Researcher: The target is a CHRD domain-containing protein from Bradyrhizobium: MSRLQGTYVNDNIGAKLVISQANDSNGQITAASISYNGHNYPATGHYHFKNSTGPTTVAVLTGLDDSTGYVALSLTAENQEFKRLKSFGGLVNFNAETIGIGGAFIRQ

The starting antibody Fv, numbered sequentially along each chain, is: VH: QVQLVQSGAEVKKPGASVKVSCKAFGYTFTFHFIHWVRQAPGQGLEWVGWINPNTGRTNYAQKFQGRVTMTRDTSISTAYMELSRLRSDDTAVYYCARIDPLTQSLDIWGQGTMVTVSS VL: DIQMTQSPSSVSASVGDRVTIACRASESIDFFLNWYQQRPGKAPQLLIYAANILESGVPSRFSGSGSGTDFTLTINSLQPEDFATYYCQQLYKTPLTFGGGTKLEIK

Folding the sequences together gives this model.
Amino acid sequence: MSRLQGTYVNDNIGAKLVISQANDSNGQITAASISYNGHNYPATGHYHFKNSTGPTTVAVLTGLDDSTGYVALSLTAENQEFKRLKSFGGLVNFNAETIGIGGAFIRQ
Amino acid sequence: QVQLVQSGAEVKKPGASVKVSCKAFGYTFTFHFIHWVRQAPGQGLEWVGWINPNTGRTNYAQKFQGRVTMTRDTSISTAYMELSRLRSDDTAVYYCARIDPLTQSLDIWGQGTMVTVSS
Amino acid sequence: DIQMTQSPSSVSASVGDRVTIACRASESIDFFLNWYQQRPGKAPQLLIYAANILESGVPSRFSGSGSGTDFTLTINSLQPEDFATYYCQQLYKTPLTFGGGTKLEIK
Repeated sequence: MSRLQGTYVNDNIGAKLVISQANDSNGQITAASISYNGHNYPATGHYHFKNSTGPTTVAVLTGLDDSTGYVALSLTAENQEFKRLKSFGGLVNFNAETIGIGGAFIRQ
Repeated sequence: QVQLVQSGAEVKKPGASVKVSCKAFGYTFTFHFIHWVRQAPGQGLEWVGWINPNTGRTNYAQKFQGRVTMTRDTSISTAYMELSRLRSDDTAVYYCARIDPLTQSLDIWGQGTMVTVSS
Repeated sequence: DIQMTQSPSSVSASVGDRVTIACRASESIDFFLNWYQQRPGKAPQLLIYAANILESGVPSRFSGSGSGTDFTLTINSLQPEDFATYYCQQLYKTPLTFGGGTKLEIK
């Protein structure tokens, strides 16, 4: 069971990331959800480890909701404790409106 | 033009309540949290809390818990902050500001509402 | 709660001077630090976000640097309109906290 699995909250903007299934042997995130402002998007993605003192994980998640909404979120972590995941490049779309999201997602 | 316009100055006695309004223009009101920040005369900035205009959920600084209530009316794109049981050290300019969820910044501020609490 | 400590609390400078203002966080906030300018009698205005990115319309004489716990705001070649109070702010987690401010006064 990957340490990356968990709940991460960006309370400043009302965003939440839940990673339910991740596999360290192949870098796949096979079950996740991203929520923003009351909207929830099932997501999947992929991640890579960096075995050094720098950022050790880079992840990208994408998802669609039941209609035409979508999400994309890129994440980095400085080590494999995953106390926080940070993003400078996320998008959320709902009802034909797209807004950028980012910031720190803090492990609960 | 994106802007936040606040209600006018208020003078109150200790023990009273005040309700400040913050009307949003030029953007989708429900997409951005509204933060409230106050500034006592000659002092720095102090965070009061935020409201999610879409859901009505709030988060208050511990110091104000139990005395502050933040609400909104999405039909008129307006946020409200009510502070009760006022005391003289609540005298301050009260600002509303929106957060940009991408940059994590308070990018648009209202003009401020002076609330004076005096006996 | 994350404490933000600004220094100096005030600085006196002349037009054309270079000024540096420091901000220190009590724990790592990565680059989630903003700088605001407040002119007398006015609301604060965003200058810099993410420690070093200028908000649209902000003159290039302003710059920010730092990450983790130690941050600086630098103003090169001060102009008359730069005499104001400057606040740093962390947006890493609630409660949001501001530095105590640095008042920049004309010498």

Where do they meet?

Modeller: Every structure and binding outcome here is a computational prediction, not a measurement. The heavy chain covers target residues D11 to G14, Y36, N37 and much of E97 to G103. The light chain meets target N12, R84, K86, F88, G103, A104 and I106. Each design is compared with the template, the best one so far.

Researcher: Is heavy L102K bad news for binding?

Modeller: No, it is predicted to be neutral, so the template stays. In CDR-H3, leucine rests against target G100 and I101, with a backbone hydrogen bond to G100. Lysine loses that bond but keeps both contacts, perhaps because its hydrocarbon stem can stand in for leucine.

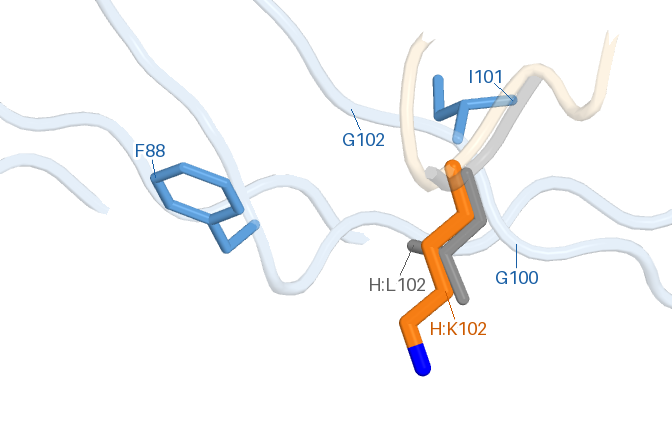
Heavy L102K near target G100 and I101, with the old side chain gray, the new one orange and target residues blue. The close-ups each come from a single predicted structure, whose polar contacts are dashed; some don't hold up in repeat predictions, and the text doesn't count them.

Researcher: Does heavy P101V with heavy L102S raise, lower or preserve binding?

Modeller: It lowers predicted binding sharply. The proline lies against target I13, Y36, I99 and I101, and its backbone bonds to G102. The variant has no reliable pose, so the damage could come from either edit or both.

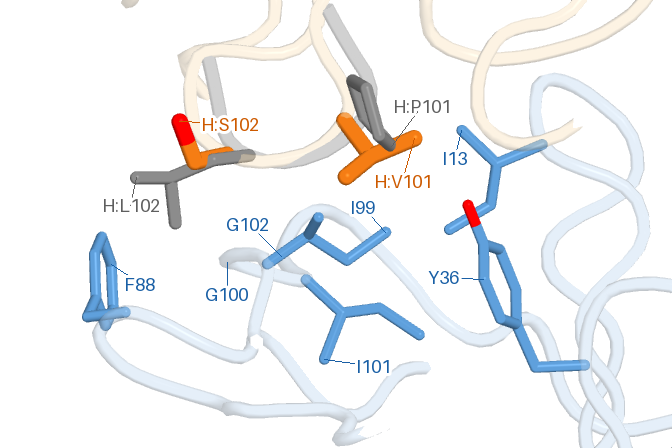
Heavy P101V and L102S near target I13, Y36 and I99 to G102.

Researcher: Tell me whether heavy F33Y with heavy L102F affects binding.

Modeller: It seems to: predicted binding weakens. Heavy F33, in CDR-H1, sits against target N12, I13 and G14. The edits add a hydroxyl there and a ring at heavy 102, but without a dependable structure, neither can be singled out.

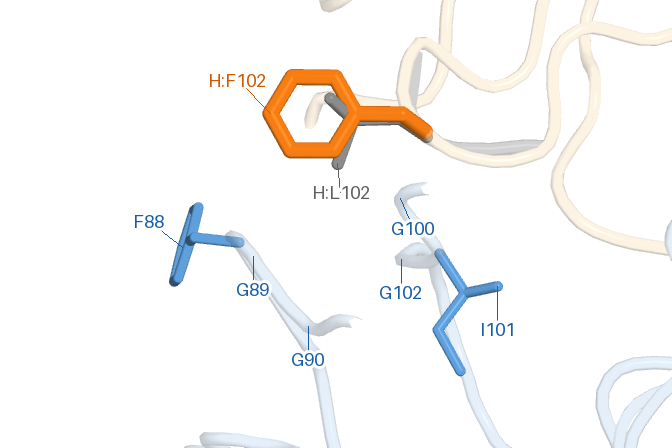
Heavy L102F near target F88, G100 and I101.

Researcher: Is the design with heavy P101L and light F31S worse at binding than the template?

Modeller: Yes, it is predicted to be worse. It gives up proline's rigidity and a CDR-L1 ring that touches target K86 and F88. Either loss might matter, and the new side chains cannot be placed with confidence.

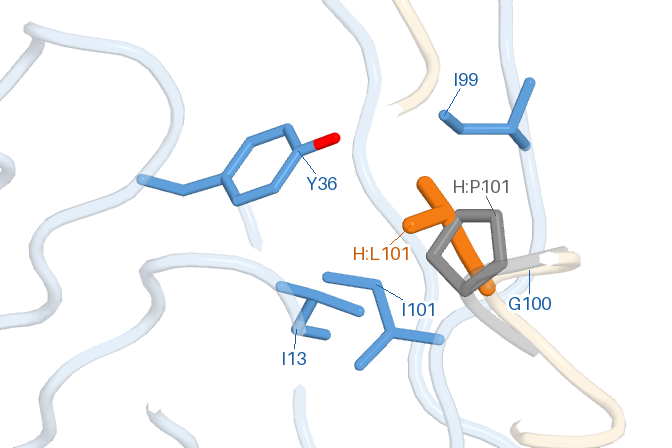
Heavy P101L near target I13, Y36, I99 and I101.

Researcher: Can heavy R57I out-bind the template?

Modeller: No, the prediction is a tie, so the starting design remains the template. The CDR-H2 arginine forms a salt bridge with target D11, while isoleucine makes no lasting contact. That bridge appears dispensable, perhaps because pairing the charges scarcely repays taking them out of water.

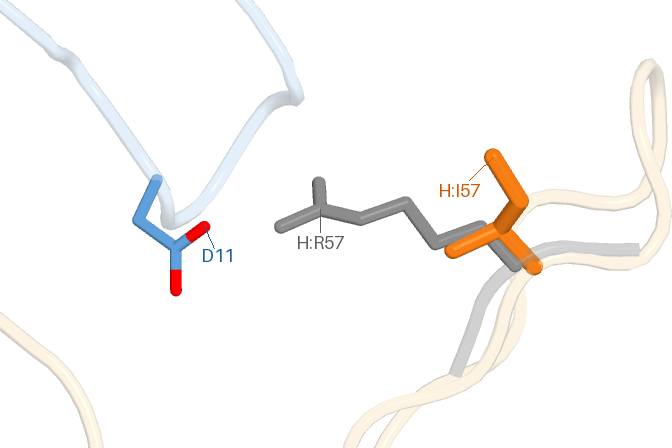
Heavy R57I near target D11.

Researcher: Is light Y92L bad news for binding?

Modeller: No, good news: predicted binding rises, and this becomes the template. The CDR-L3 tyrosine hydrogen-bonds to target R84 and touches R84, A104 and I106. Leucine keeps only the contacts with R84 and I106, while light F31 loses touch with target K86. A smaller nonpolar side chain may fit more easily, though the contacts alone don't explain the gain.

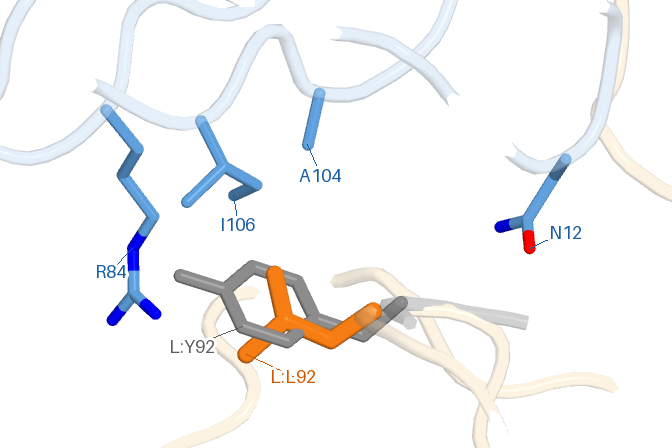
Light Y92L near target R84, A104 and I106.

Researcher: Does light K93T raise, lower or preserve binding?

Modeller: It preserves predicted binding and is not carried forward. This CDR-L3 lysine has no consistent partner, and threonine only grazes target N12, so little changes at the interface.

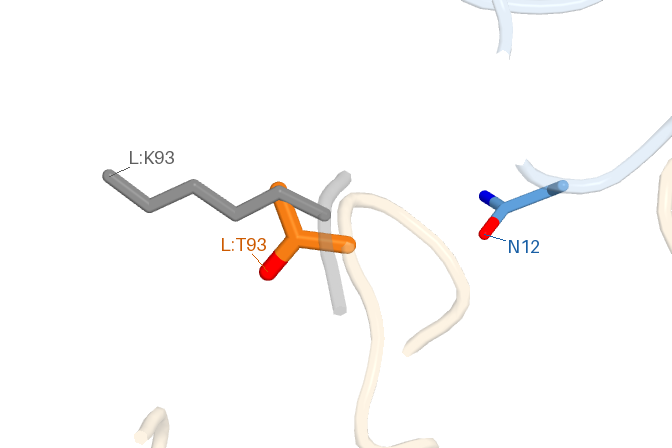
Light K93T near target N12.

Researcher: Tell me whether heavy Q104M affects binding.

Modeller: It doesn't appear to in the predictions, so glutamine stays. It lies in CDR-H3 against target G102 and G103, hydrogen-bonding to the G102 backbone. Methionine loses that bond but also reaches target N10, N12 and I13, while light F31 gains contact with target F88. Broader contact may offset the lost bond.

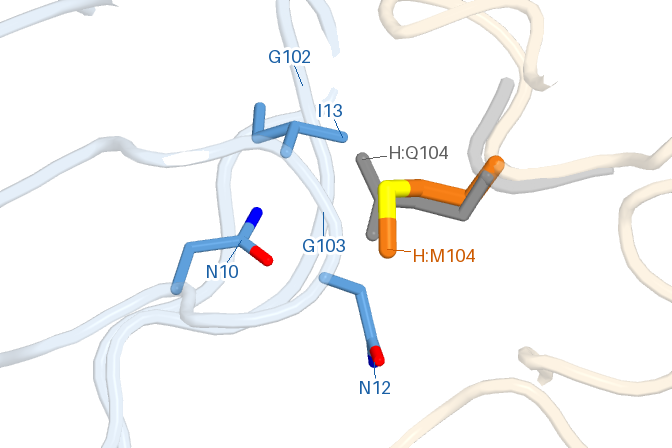
Heavy Q104M near target N10, N12, I13, G102 and G103.

Researcher: Is the design with heavy F31N and heavy P101Y worse at binding than the template?

Modeller: No, it is predicted to be better, and both edits join the template. In CDR-H1, phenylalanine touches target F94, E97 and I99, with a backbone hydrogen bond to Y36. Asparagine keeps the I99 contact and hydrogen-bonds to E97 instead.

Tyrosine at heavy 101 keeps proline's partners and backbone bond. Elsewhere, heavy H32 leaves target I99, heavy F33 leaves target G14, and heavy N54 loses its bond to target N37. The amide may suit the acidic E97, and the aromatic ring may cover the hydrophobic patch more fully, but the credit can't be divided.

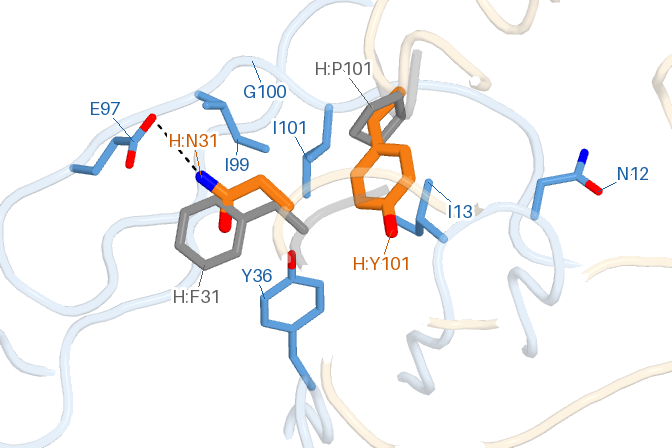
Heavy P101Y and F31N near target I13, Y36, E97, I99 and I101.

Researcher: Can heavy L102Y out-bind the template?

Modeller: No, it is predicted to fall far short. Leucine now touches just target G100, and the tyrosine variant has no trustworthy pose. Since lysine is tolerated and the design with phenylalanine here fares worse, a rigid ring may be too bulky against the target's backbone.

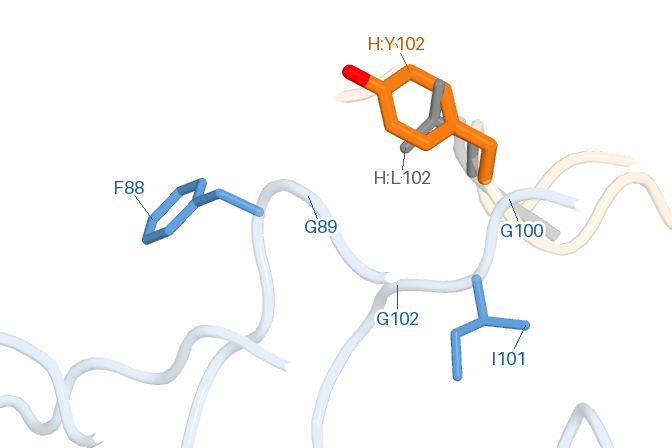
Heavy L102Y near target F88, G100 and I101.

Researcher: Is heavy N54P bad news for binding?

Modeller: No, modelled binding improves, and the template takes the edit. The CDR-H2 asparagine rests against target N37, which proline only brushes, and heavy F33 regains target G14. Proline may steady the loop in a useful shape, since its own contact explains little.

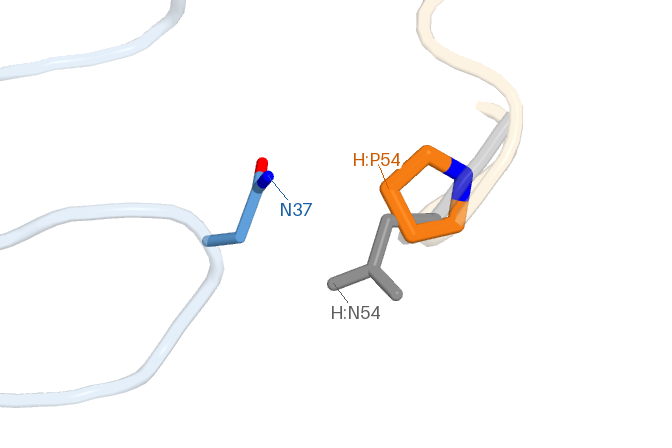
Heavy N54P near target N37.

Researcher: Does heavy H32Y with light K93T raise, lower or preserve binding?

Modeller: It lowers predicted binding greatly. In the template, the CDR-H1 histidine has no persistent target contact, and the lysine just skims target I106. The variant's pose is uncertain, so contacts give no explanation. Light K93T alone is neutral on an earlier template, which points to heavy H32Y, perhaps through a disturbed loop, without proving it.

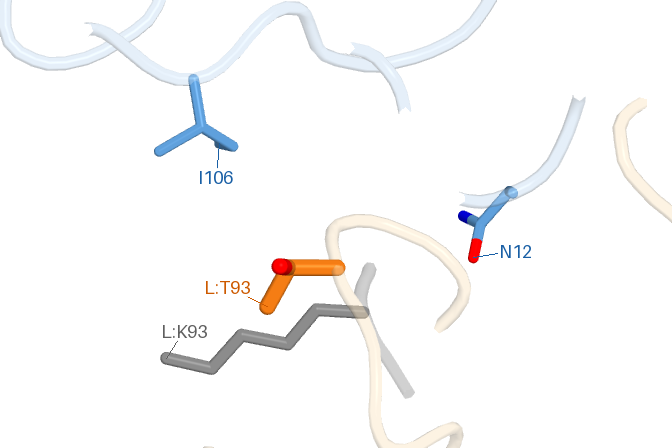
Light K93T near target N12 and I106.

Researcher: Tell me whether light L91S affects binding.

Modeller: It seems to: computed binding becomes much weaker. Both residues bond to target N12 through the CDR-L3 backbone, but only leucine also presses against it. Heavy T28 loses its packing against target E97 too. New hydrogen bonds, from heavy H35 to target N12 and from heavy W50 and N59 to target D11, don't compensate, which suggests that leucine's bulk matters more.

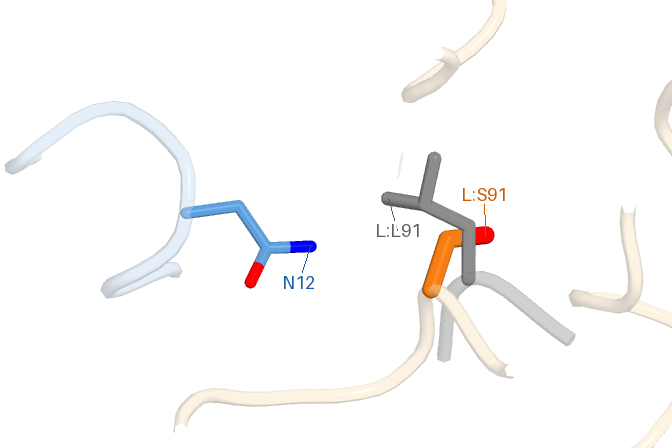
Light L91S near target N12.

Researcher: Is the design with heavy P54N and heavy Y101P worse at binding than the template?

Modeller: Yes, restoring these starting residues is predicted to be worse. Asparagine bonds to the target's N37 backbone and touches N37 and F94. Proline keeps target I13 and the G102 bond but loses Y36, I99 and I101. Target N12 also loses a bond from heavy Q104 and packing from light L91. Uncovering the hydrophobic patch plausibly hurts, but undoing heavy N54P could itself account for a drop.

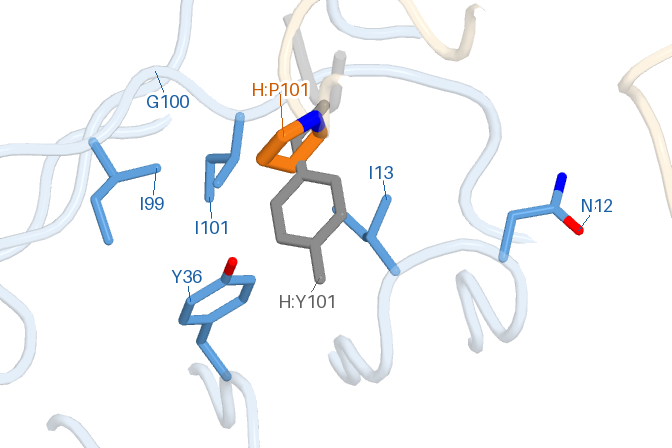
Heavy Y101P near target I13, Y36, I99 and I101.

Researcher: Can light A50Q out-bind the template?

Modeller: No, it is expected to tie, and the template stands. Neither residue at this CDR-L2 position holds a target contact here. Light K93 picks up target I106 while heavy T28 loses packing against target E97, with no evident net effect.

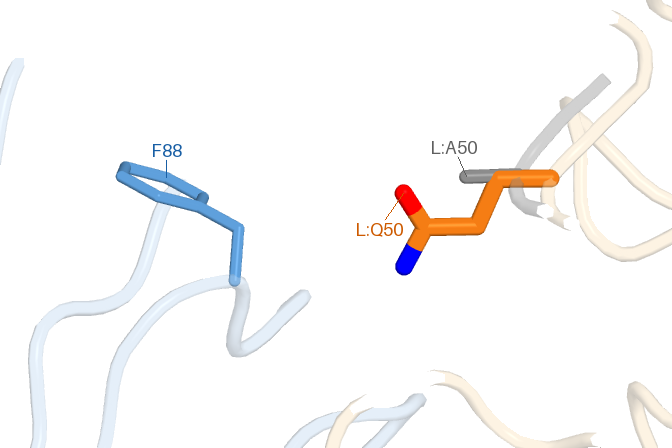
Light A50Q near target F88.

Researcher: Which design is best overall?

Modeller: The one carrying light Y92L and heavy F31N, N54P and P101Y. It is predicted to bind far better than the start, with a confidently modelled interface: VH: QVQLVQSGAEVKKPGASVKVSCKAFGYTFTNHFIHWVRQAPGQGLEWVGWINPPTGRTNYAQKFQGRVTMTRDTSISTAYMELSRLRSDDTAVYYCARIDYLTQSLDIWGQGTMVTVSS VL: DIQMTQSPSSVSASVGDRVTIACRASESIDFFLNWYQQRPGKAPQLLIYAANILESGVPSRFSGSGSGTDFTLTINSLQPEDFATYYCQQLLKTPLTFGGGTKLEIK

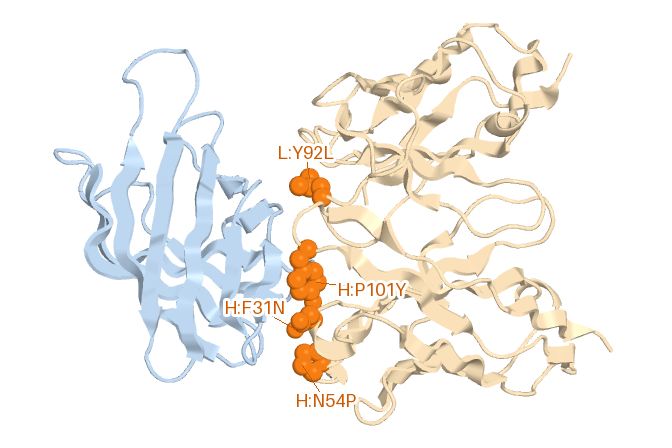
The final complex, with the target pale blue, the binder pale orange and side chains that differ from the start as orange spheres.

Researcher: What does this target want from a binder?

Modeller: The predictions favor covering target I13, Y36, I99 and I101 with tyrosine at heavy 101, together with asparagine at heavy 31 bonding to target E97. They favor proline at heavy 54 and leucines at light 91 and 92, against target N12 and R84 respectively.

The favored design also keeps heavy F33 on target N12 to G14, heavy Q104 bonded to target N12 and G102, light F31 and F32 around target K86, and acidic light D30 paired with target R84, though not every contribution is isolated. Heavy 57 and 104 and light 50 and 93 each tolerate the single edit tried.

The predictions argue against an aromatic ring at heavy 102, serine at light 91 and, less certainly, tyrosine at heavy 32. Close fit appears to count for more here than extra hydrogen bonds.